# Side-chain replacements in a nanobody against an FkbM methyltransferase domain

A site that mixes nonpolar side chains with charged ones poses a double problem: a binder must cover the oily surface while leaving each charge either a partner or access to water. The target here, a methyltransferase FkbM domain-containing protein from Micromonosporaceae, presented such a site across helices, strands and loops.

Target sequence: MERMRLPNGYDVMQLNAGETSLMYRNIVTGRAYLQHGVTLTPGGTVFDVGANVGVASLFFHWEAASRVFAFEPAPRCYQALAANFAEHRIRGAAYPFALSDRPGRAVLTNYPQITAMTSFHADRGYDEQLTRAFLANSGFDTDDIEEMVADRHDSETLTCELRTFSEVADELDGEPIDLLKINVEKAEVEVLRGIAERHWPTIRQVVVQLHDIGGRLHELRQELTERGYRVGVAQDPLLTGTDIFELFAVRPTGGAR

Starting nanobody sequence: EVQLVESGGGVVQPGGSLRLSCAASGFTSDFILEYWYRQAAGIERELIARIDDYGVTEYVDSVKGRFTISRDNSENTMYLQMNSLRAEDTGLYYCAKHIPIGGIAILPIWGQGTLVTVSS

Folding the sequences together gives this model.
Amino acid sequence: MERMRLPNGYDVMQLNAGETSLMYRNIVTGRAYLQHGVTLTPGGTVFDVGANVGVASLFFHWEAASRVFAFEPAPRCYQALAANFAEHRIRGAAYPFALSDRPGRAVLTNYPQITAMTSFHADRGYDEQLTRAFLANSGFDTDDIEEMVADRHDSETLTCELRTFSEVADELDGEPIDLLKINVEKAEVEVLRGIAERHWPTIRQVVVQLHDIGGRLHELRQELTERGYRVGVAQDPLLTGTDIFELFAVRPTGGAR
Amino acid sequence: EVQLVESGGGVVQPGGSLRLSCAASGFTSDFILEYWYRQAAGIERELIARIDDYGVTEYVDSVKGRFTISRDNSENTMYLQMNSLRAEDTGLYYCAKHIPIGGIAILPIWGQGTLVTVSS
Repeated sequence: MERMRLPNGYDVMQLNAGETSLMYRNIVTGRAYLQHGVTLTPGGTVFDVGANVGVASLFFHWEAASRVFAFEPAPRCYQALAANFAEHRIRGAAYPFALSDRPGRAVLTNYPQITAMTSFHADRGYDEQLTRAFLANSGFDTDDIEEMVADRHDSETLTCELRTFSEVADELDGEPIDLLKINVEKAEVEVLRGIAERHWPTIRQVVVQLHDIGGRLHELRQELTERGYRVGVAQDPLLTGTDIFELFAVRPTGGAR
Repeated sequence: EVQLVESGGGVVQPGGSLRLSCAASGFTSDFILEYWYRQAAGIERELIARIDDYGVTEYVDSVKGRFTISRDNSENTMYLQMNSLRAEDTGLYYCAKHIPIGGIAILPIWGQGTLVTVSS
């Protein structure tokens, strides 16, 4: 891992300067998680699921002095995440396991040339189509796209530990969760299925980057609405025609129960 | 056609200066990072300088204070100004660009390289 100076003058420990720069642009500059009525309560508890090297955790720390619980199963990413928690004195904890619908172990598939597409549900054909769609929306023509993506989706595997949201939440004795941020490649439904019914009322806001596989977007939007959230949906213009969306769920503040 | 083309390499004496250029063509998307790498004979390619889309620069210690990375967006060209050149700076110099491809994913694109020889 390597130290990198961010545009805001802080340092971050990281593994891939391109990915880290893009995370900074989207999260810190673009405020990607604070859209559609999502706000941070000063000092509130945030779950950062799929934390990578911790740019989102840092943002929550800088923006609202949040107490951050971050989850990153990839060992090299976790090492950088933990270093950033220590150096910046982020309140909370960083964990080297993934959240899922059950405890256990699972195989994580990594694309070494496109490491941000690392997932539990790798599908080379689907993942290549996603890359092609983004490049097409960016204005590249078909022949250039084919050259650019050739042989870029070779993969490798590692094993990681799984826990559920509710196992961790039980350790917090029912502490209110200001924001549950979920950005995991295609495993987002499993994270949500790990939330026991008793814990749903403790979660004020949810932000999910979602792959709309098999109608997941409609179903999740409907489920969150039934649980009392106001739900907004957005899509990055460069992802037009893909099944990737951002979902923002907020409980009304006047609905104290 | 998507291409990166380096130029400005050549033979120079120790203490001399060179300015390398990296011309980009066929790119239609924003770049996240731009890099210079070098490769000496028998050594792996090493990162020497990078510049991000906010203009933040970083250098390895061996070139810090001697080399400057810069960009001219009007000409779609990146530069490496190399001053106080030393024999150990001899090598093949490559530019690279990272482009976004969705979420936080990036795709690296490489140039062909330009040769720098520092000799008395």

Residues were numbered sequentially along each chain, not by an antibody convention. Each candidate carried one replacement in the nanobody and was compared with the parent, the best design at that point. All structures and binding effects were computed, and confirming them would take experiments.

## L107->A

In the nanobody's CDR3 loop, L107 rested against target M148 and R152. With alanine in its place, predicted binding was far weaker. No reliable model of the complex emerged, but a methyl group probably could not reach the surface that leucine had covered.

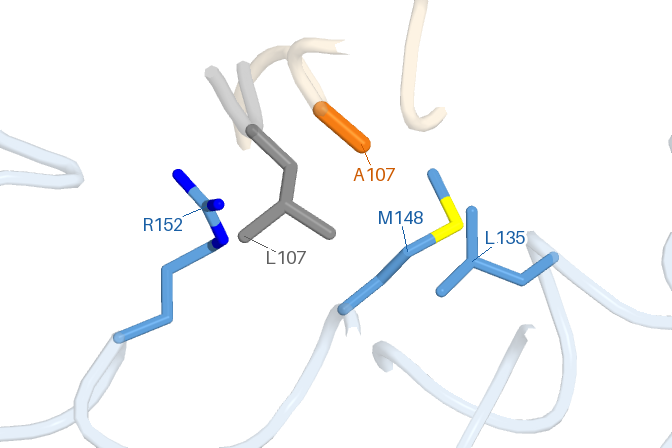
L107->A, with the old side chain in gray, the new in orange, and target L135, M148 and R152 in blue. Dashes in these pictures mark polar contacts in a single prediction; some don't hold up in repeat predictions, and the text doesn't count them.

## G102->S

G102 in CDR3 only grazed target F134 and L239. The serine candidate was predicted to bind far worse and could not be placed with confidence. Glycine takes little room and permits unusual backbone angles, and the loop may have needed either property.

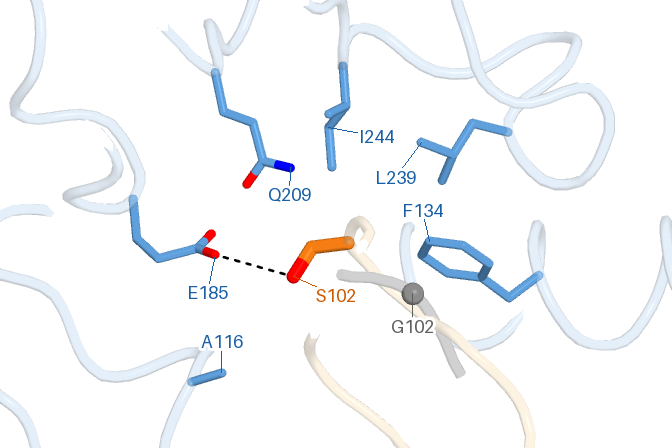
G102->S near target A116, F134 and L239.

## I99->V

Valine shortened I99, a CDR3 residue lying against target F140. Predicted binding was about the same, and the parent was retained. V99 touched target F140 and M148, suggesting that a smaller branched, nonpolar side chain could do the same job.

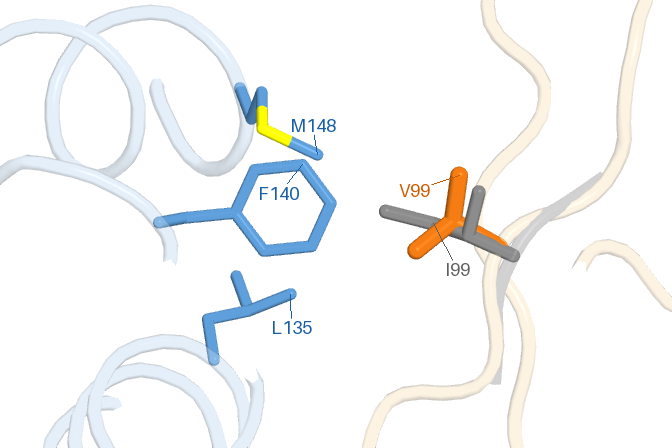
I99->V beside target L135, F140 and M148.

## S29->M

S29 in CDR1, which had no consistent contact with the target, became methionine. This left predicted binding essentially unchanged and was not kept. M29 reached target F140, and nanobody H98 gained a hydrogen bond to the backbone of target G18, but the extra contacts apparently brought little net benefit.

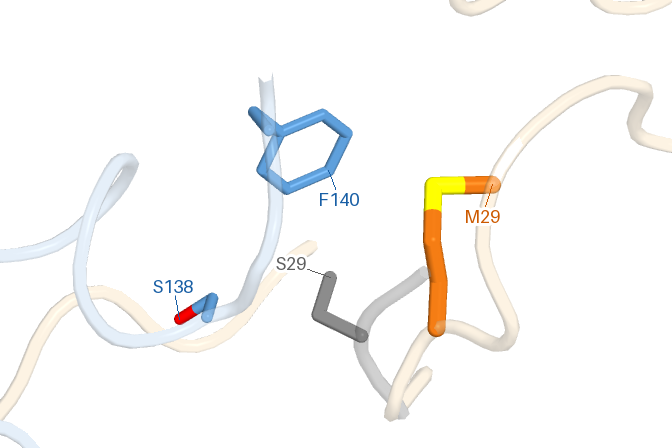
S29->M with target S138 and F140.

## R50->H

R50 in CDR2 formed a salt bridge with target E2 and touched A17. Histidine was predicted to weaken binding greatly, and no dependable bound arrangement was found. Being shorter and mostly neutral, it probably could not maintain the ion pair.

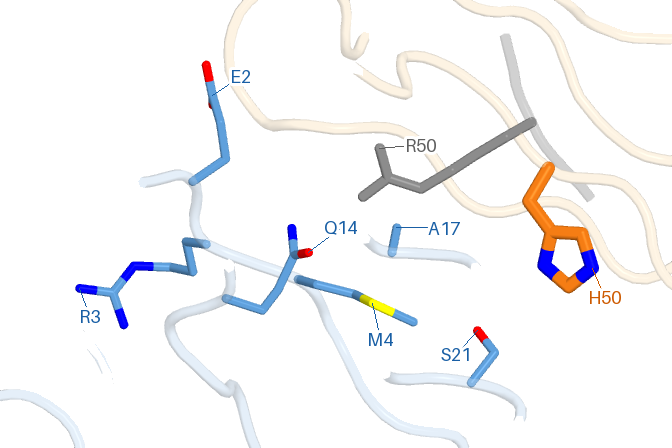
R50->H near target E2, Q14 and A17.

## I101->Y

I101 in CDR3 nestled among target I114, T131 and L135. With tyrosine there, the nanobody was predicted to bind much worse. Its position on the target became uncertain; plausibly, the large ring and its hydroxyl did not fit a space suited to isoleucine.

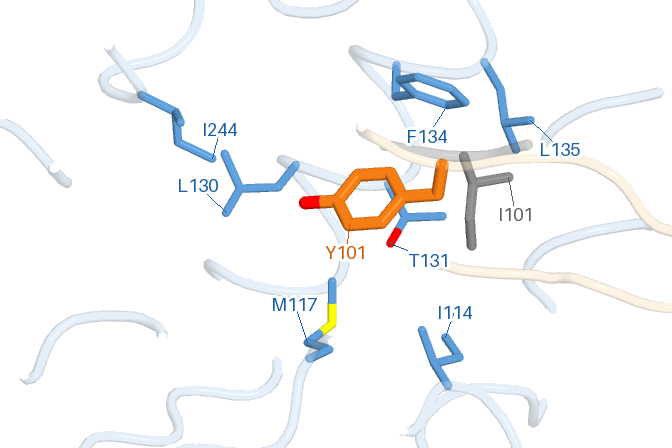
I101->Y among target I114, T131, F134 and L135.

## H98->D

Aspartate replaced H98, a CDR3 residue in marginal contact with target G18. Predicted binding was stronger, and this candidate became the parent. D98 also only brushed G18, so the contacts did not explain the gain. An effect on loop shape or charge was possible.

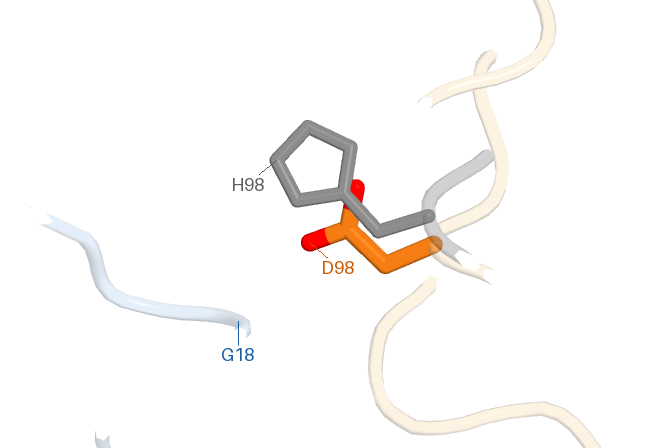
H98->D beside target G18.

## I99->D

Nanobody I99, the neighbor of target F140, was next changed to aspartate. This was predicted to weaken binding sharply, and the complex could not be modelled confidently. Since valine had been tolerated, the likely problem was a charge placed against a nonpolar surface.

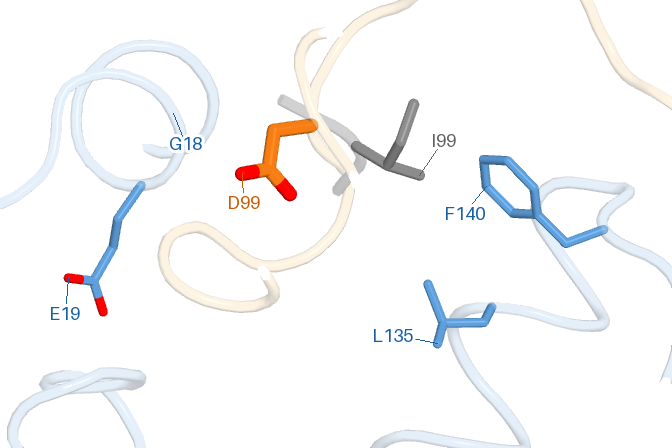
I99->D with target G18, E19, L135 and F140.

## P100->L

P100 in CDR3 lay against target F134. The leucine candidate was predicted to bind worse. L100 touched target L22 instead, while nanobody I101 lost target I114 and T131, and nanobody I104 lost target M23. Proline's rigid ring may have helped position the rest of the loop.

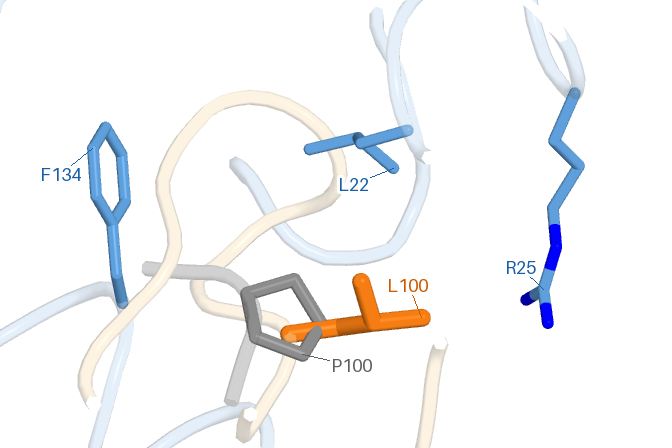
P100->L near target L22, R25 and F134.

## P108->K

In this parent, P108 of CDR3 made only glancing contact with target R152. Lysine was predicted to strengthen binding and was carried forward alongside D98. K108 made a backbone hydrogen bond to R152, as proline had in the starting design, and nanobody V2 regained contact with target M148. A less constrained backbone may have helped, though that would not be specific to lysine.

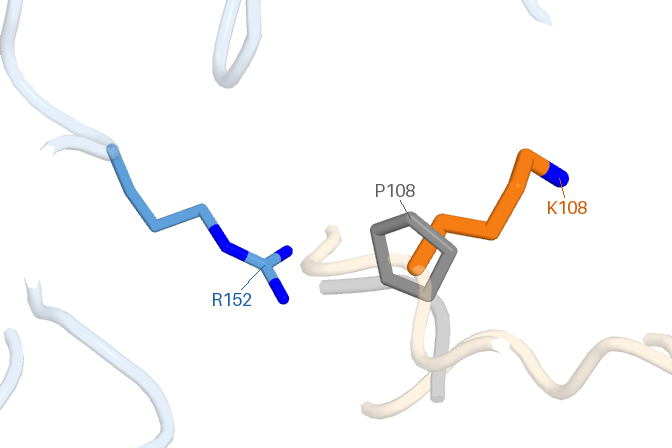
P108->K beside target R152.

## K108->E

Glutamate reversed the charge of nanobody K108, which had a backbone hydrogen bond to target R152. Predicted binding was much weaker, so lysine stayed. The hydrogen bond persisted, while nanobody Y54 gained packing against target T29 and nanobody E58 lost it against target M4. These shifts did not readily explain the loss, and attraction to R152 alone would have favored glutamate. The wider charge environment may have mattered more.

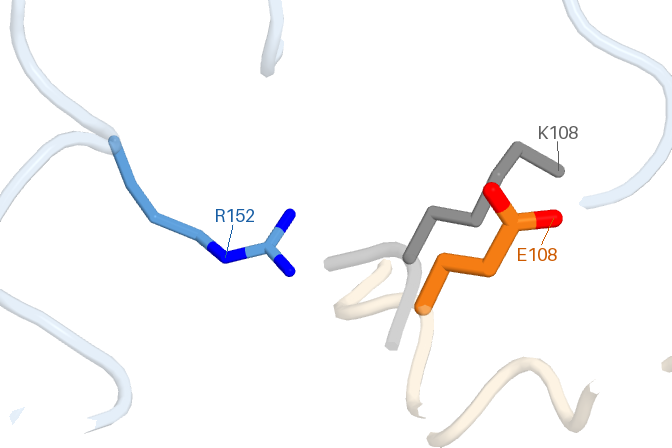
K108->E beside target R152.

## I106->K

I106 in CDR3 covered G18, E19 and L22 on a target helix. The lysine candidate was predicted to bind far worse. K106 kept G18 and E19 but lost L22; the salt bridge from nanobody D30 to target R25 and the contact of nanobody I32 with target S21 also disappeared. Nonpolar packing seemed more valuable here than a positive charge near E19.

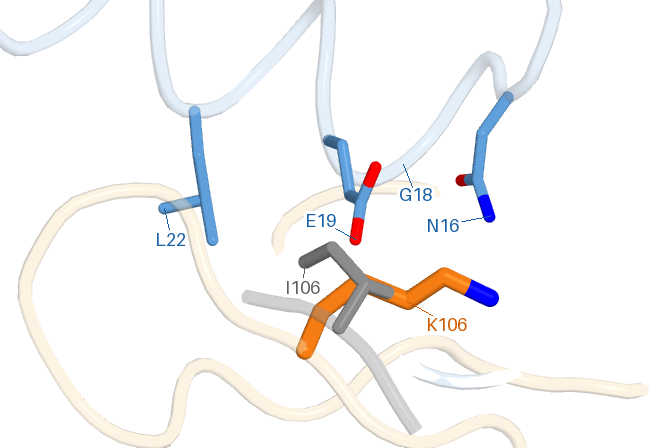
I106->K with target N16, G18, E19 and L22.

## L33->R

L33 in CDR1 touched target A17 and S21. Replacing it with arginine made predicted binding far weaker. R33 kept those contacts and added a hydrogen bond to S21, but nanobody R50 lost its salt bridge to target E2, and nanobody E58 lost its hold on target M4 and the R5 backbone. The added bulk, perhaps with repulsion of R50, probably disturbed CDR2.

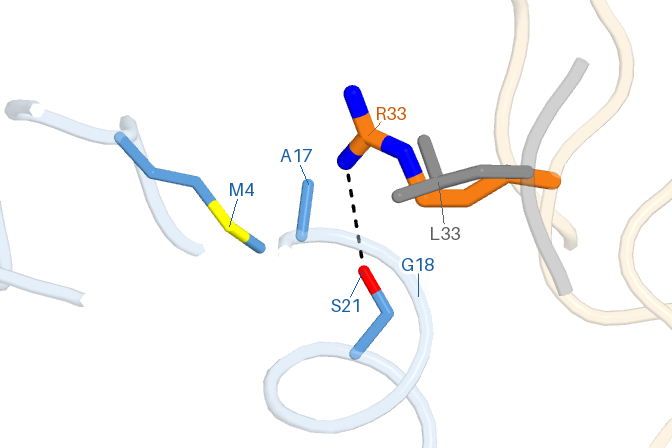
L33->R near target M4, A17, G18 and S21.

## I104->F

I104 in CDR3 contacted target M23 and A116. With phenylalanine, the candidate was predicted to bind better, and it became the parent. F104 left A116 and spread across target L22, M23, N26 and I27. Broader coverage of this helix by the flat ring likely outweighed both that departure and the lost contact between nanobody D98 and target G18.

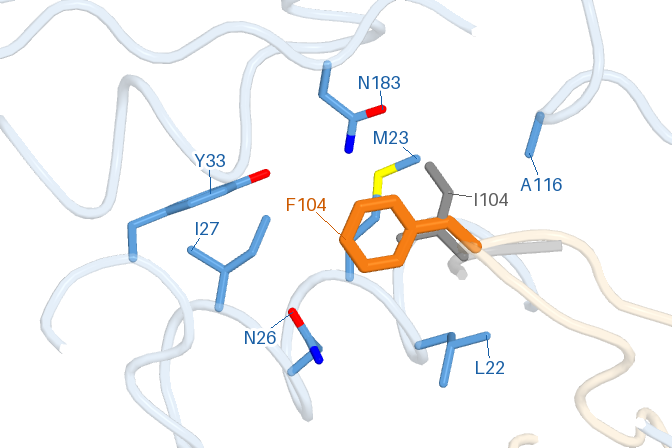
I104->F among target L22, M23, N26, I27 and A116.

## L33->Y

Nanobody L33, now against target A17, G18 and S21, was replaced by tyrosine. Predicted binding was weaker. The ring exchanged S21 for target M4, and nanobody T28 reached target G139. However, nanobody V2 lost its backbone hydrogen bond to target D144, D30 its salt bridge to target R25, and I32 its contact with target S21. As with arginine, a larger residue seemed to unsettle other contacts.

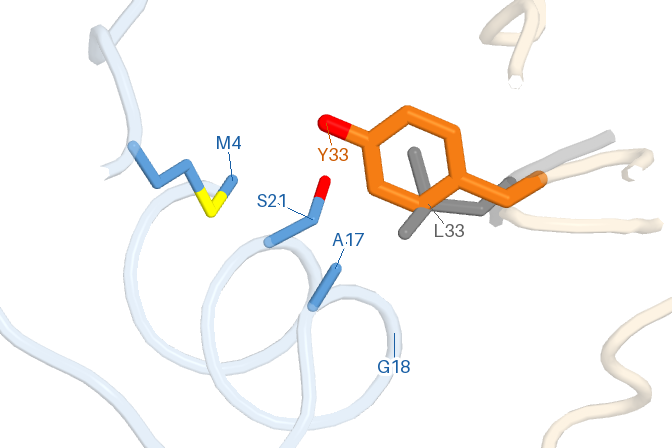
L33->Y near target M4, A17, G18 and S21.

## P100->W

Tryptophan took the place of nanobody P100, which sat against target F134. The replacement was predicted to weaken binding. W100 reached target L22, L238 and L239, and nanobody I101 picked up F134, but nanobody E1 lost its backbone hydrogen bond to target D144 and D30 its salt bridge to target R25. Like the leucine result, this suggested that proline's shape mattered more than added nonpolar surface.

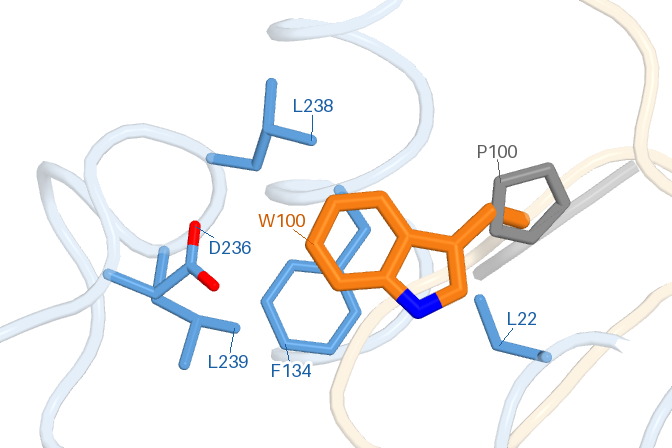
P100->W with target L22, F134, L238 and L239.

## H98->D + I104->F + P108->K

The best design combined these replacements and was predicted to bind far better than the starting nanobody, with a confidently modelled interface.

Final sequence: EVQLVESGGGVVQPGGSLRLSCAASGFTSDFILEYWYRQAAGIERELIARIDDYGVTEYVDSVKGRFTISRDNSENTMYLQMNSLRAEDTGLYYCAKDIPIGGFAILKIWGQGTLVTVSS

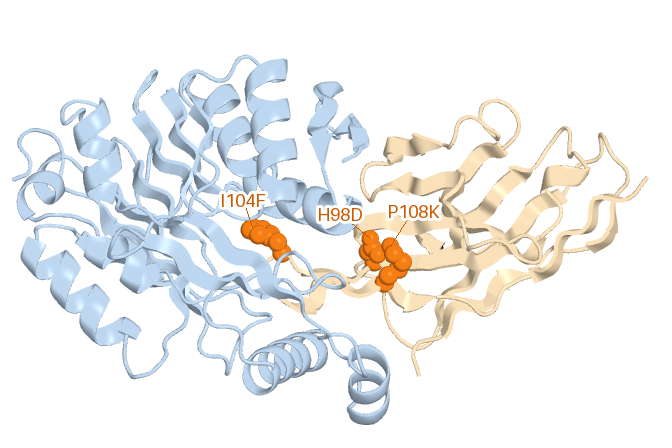
The final complex, with the target in pale blue, the nanobody in pale orange and the replaced side chains as orange spheres.

## What the target wants from a binder

The predictions favored a largely nonpolar CDR3: isoleucine or valine at 99 against target F140, I101 among target I114, T131 and L135, I106 against target L22, and L107 against target M148 and R152. An aromatic ring was preferred at 104, over the target helix around M23. Nanobody P100 and G102 appeared to maintain the loop's shape, while aspartate at 98 and lysine at 108 were favored for reasons the contacts left unclear.

Around this core, the best model held salt bridges from nanobody R50 to target E2 and from nanobody D30 and D53 to target R25, with leucine preferred at nanobody position 33. The predictions disfavored shortening R50 or L107, enlarging L33, P100, I101 or G102, putting charge in place of I99 or I106, and placing glutamate at 108. Changes that disrupted the salt bridges fared worse even when they added contacts of their own.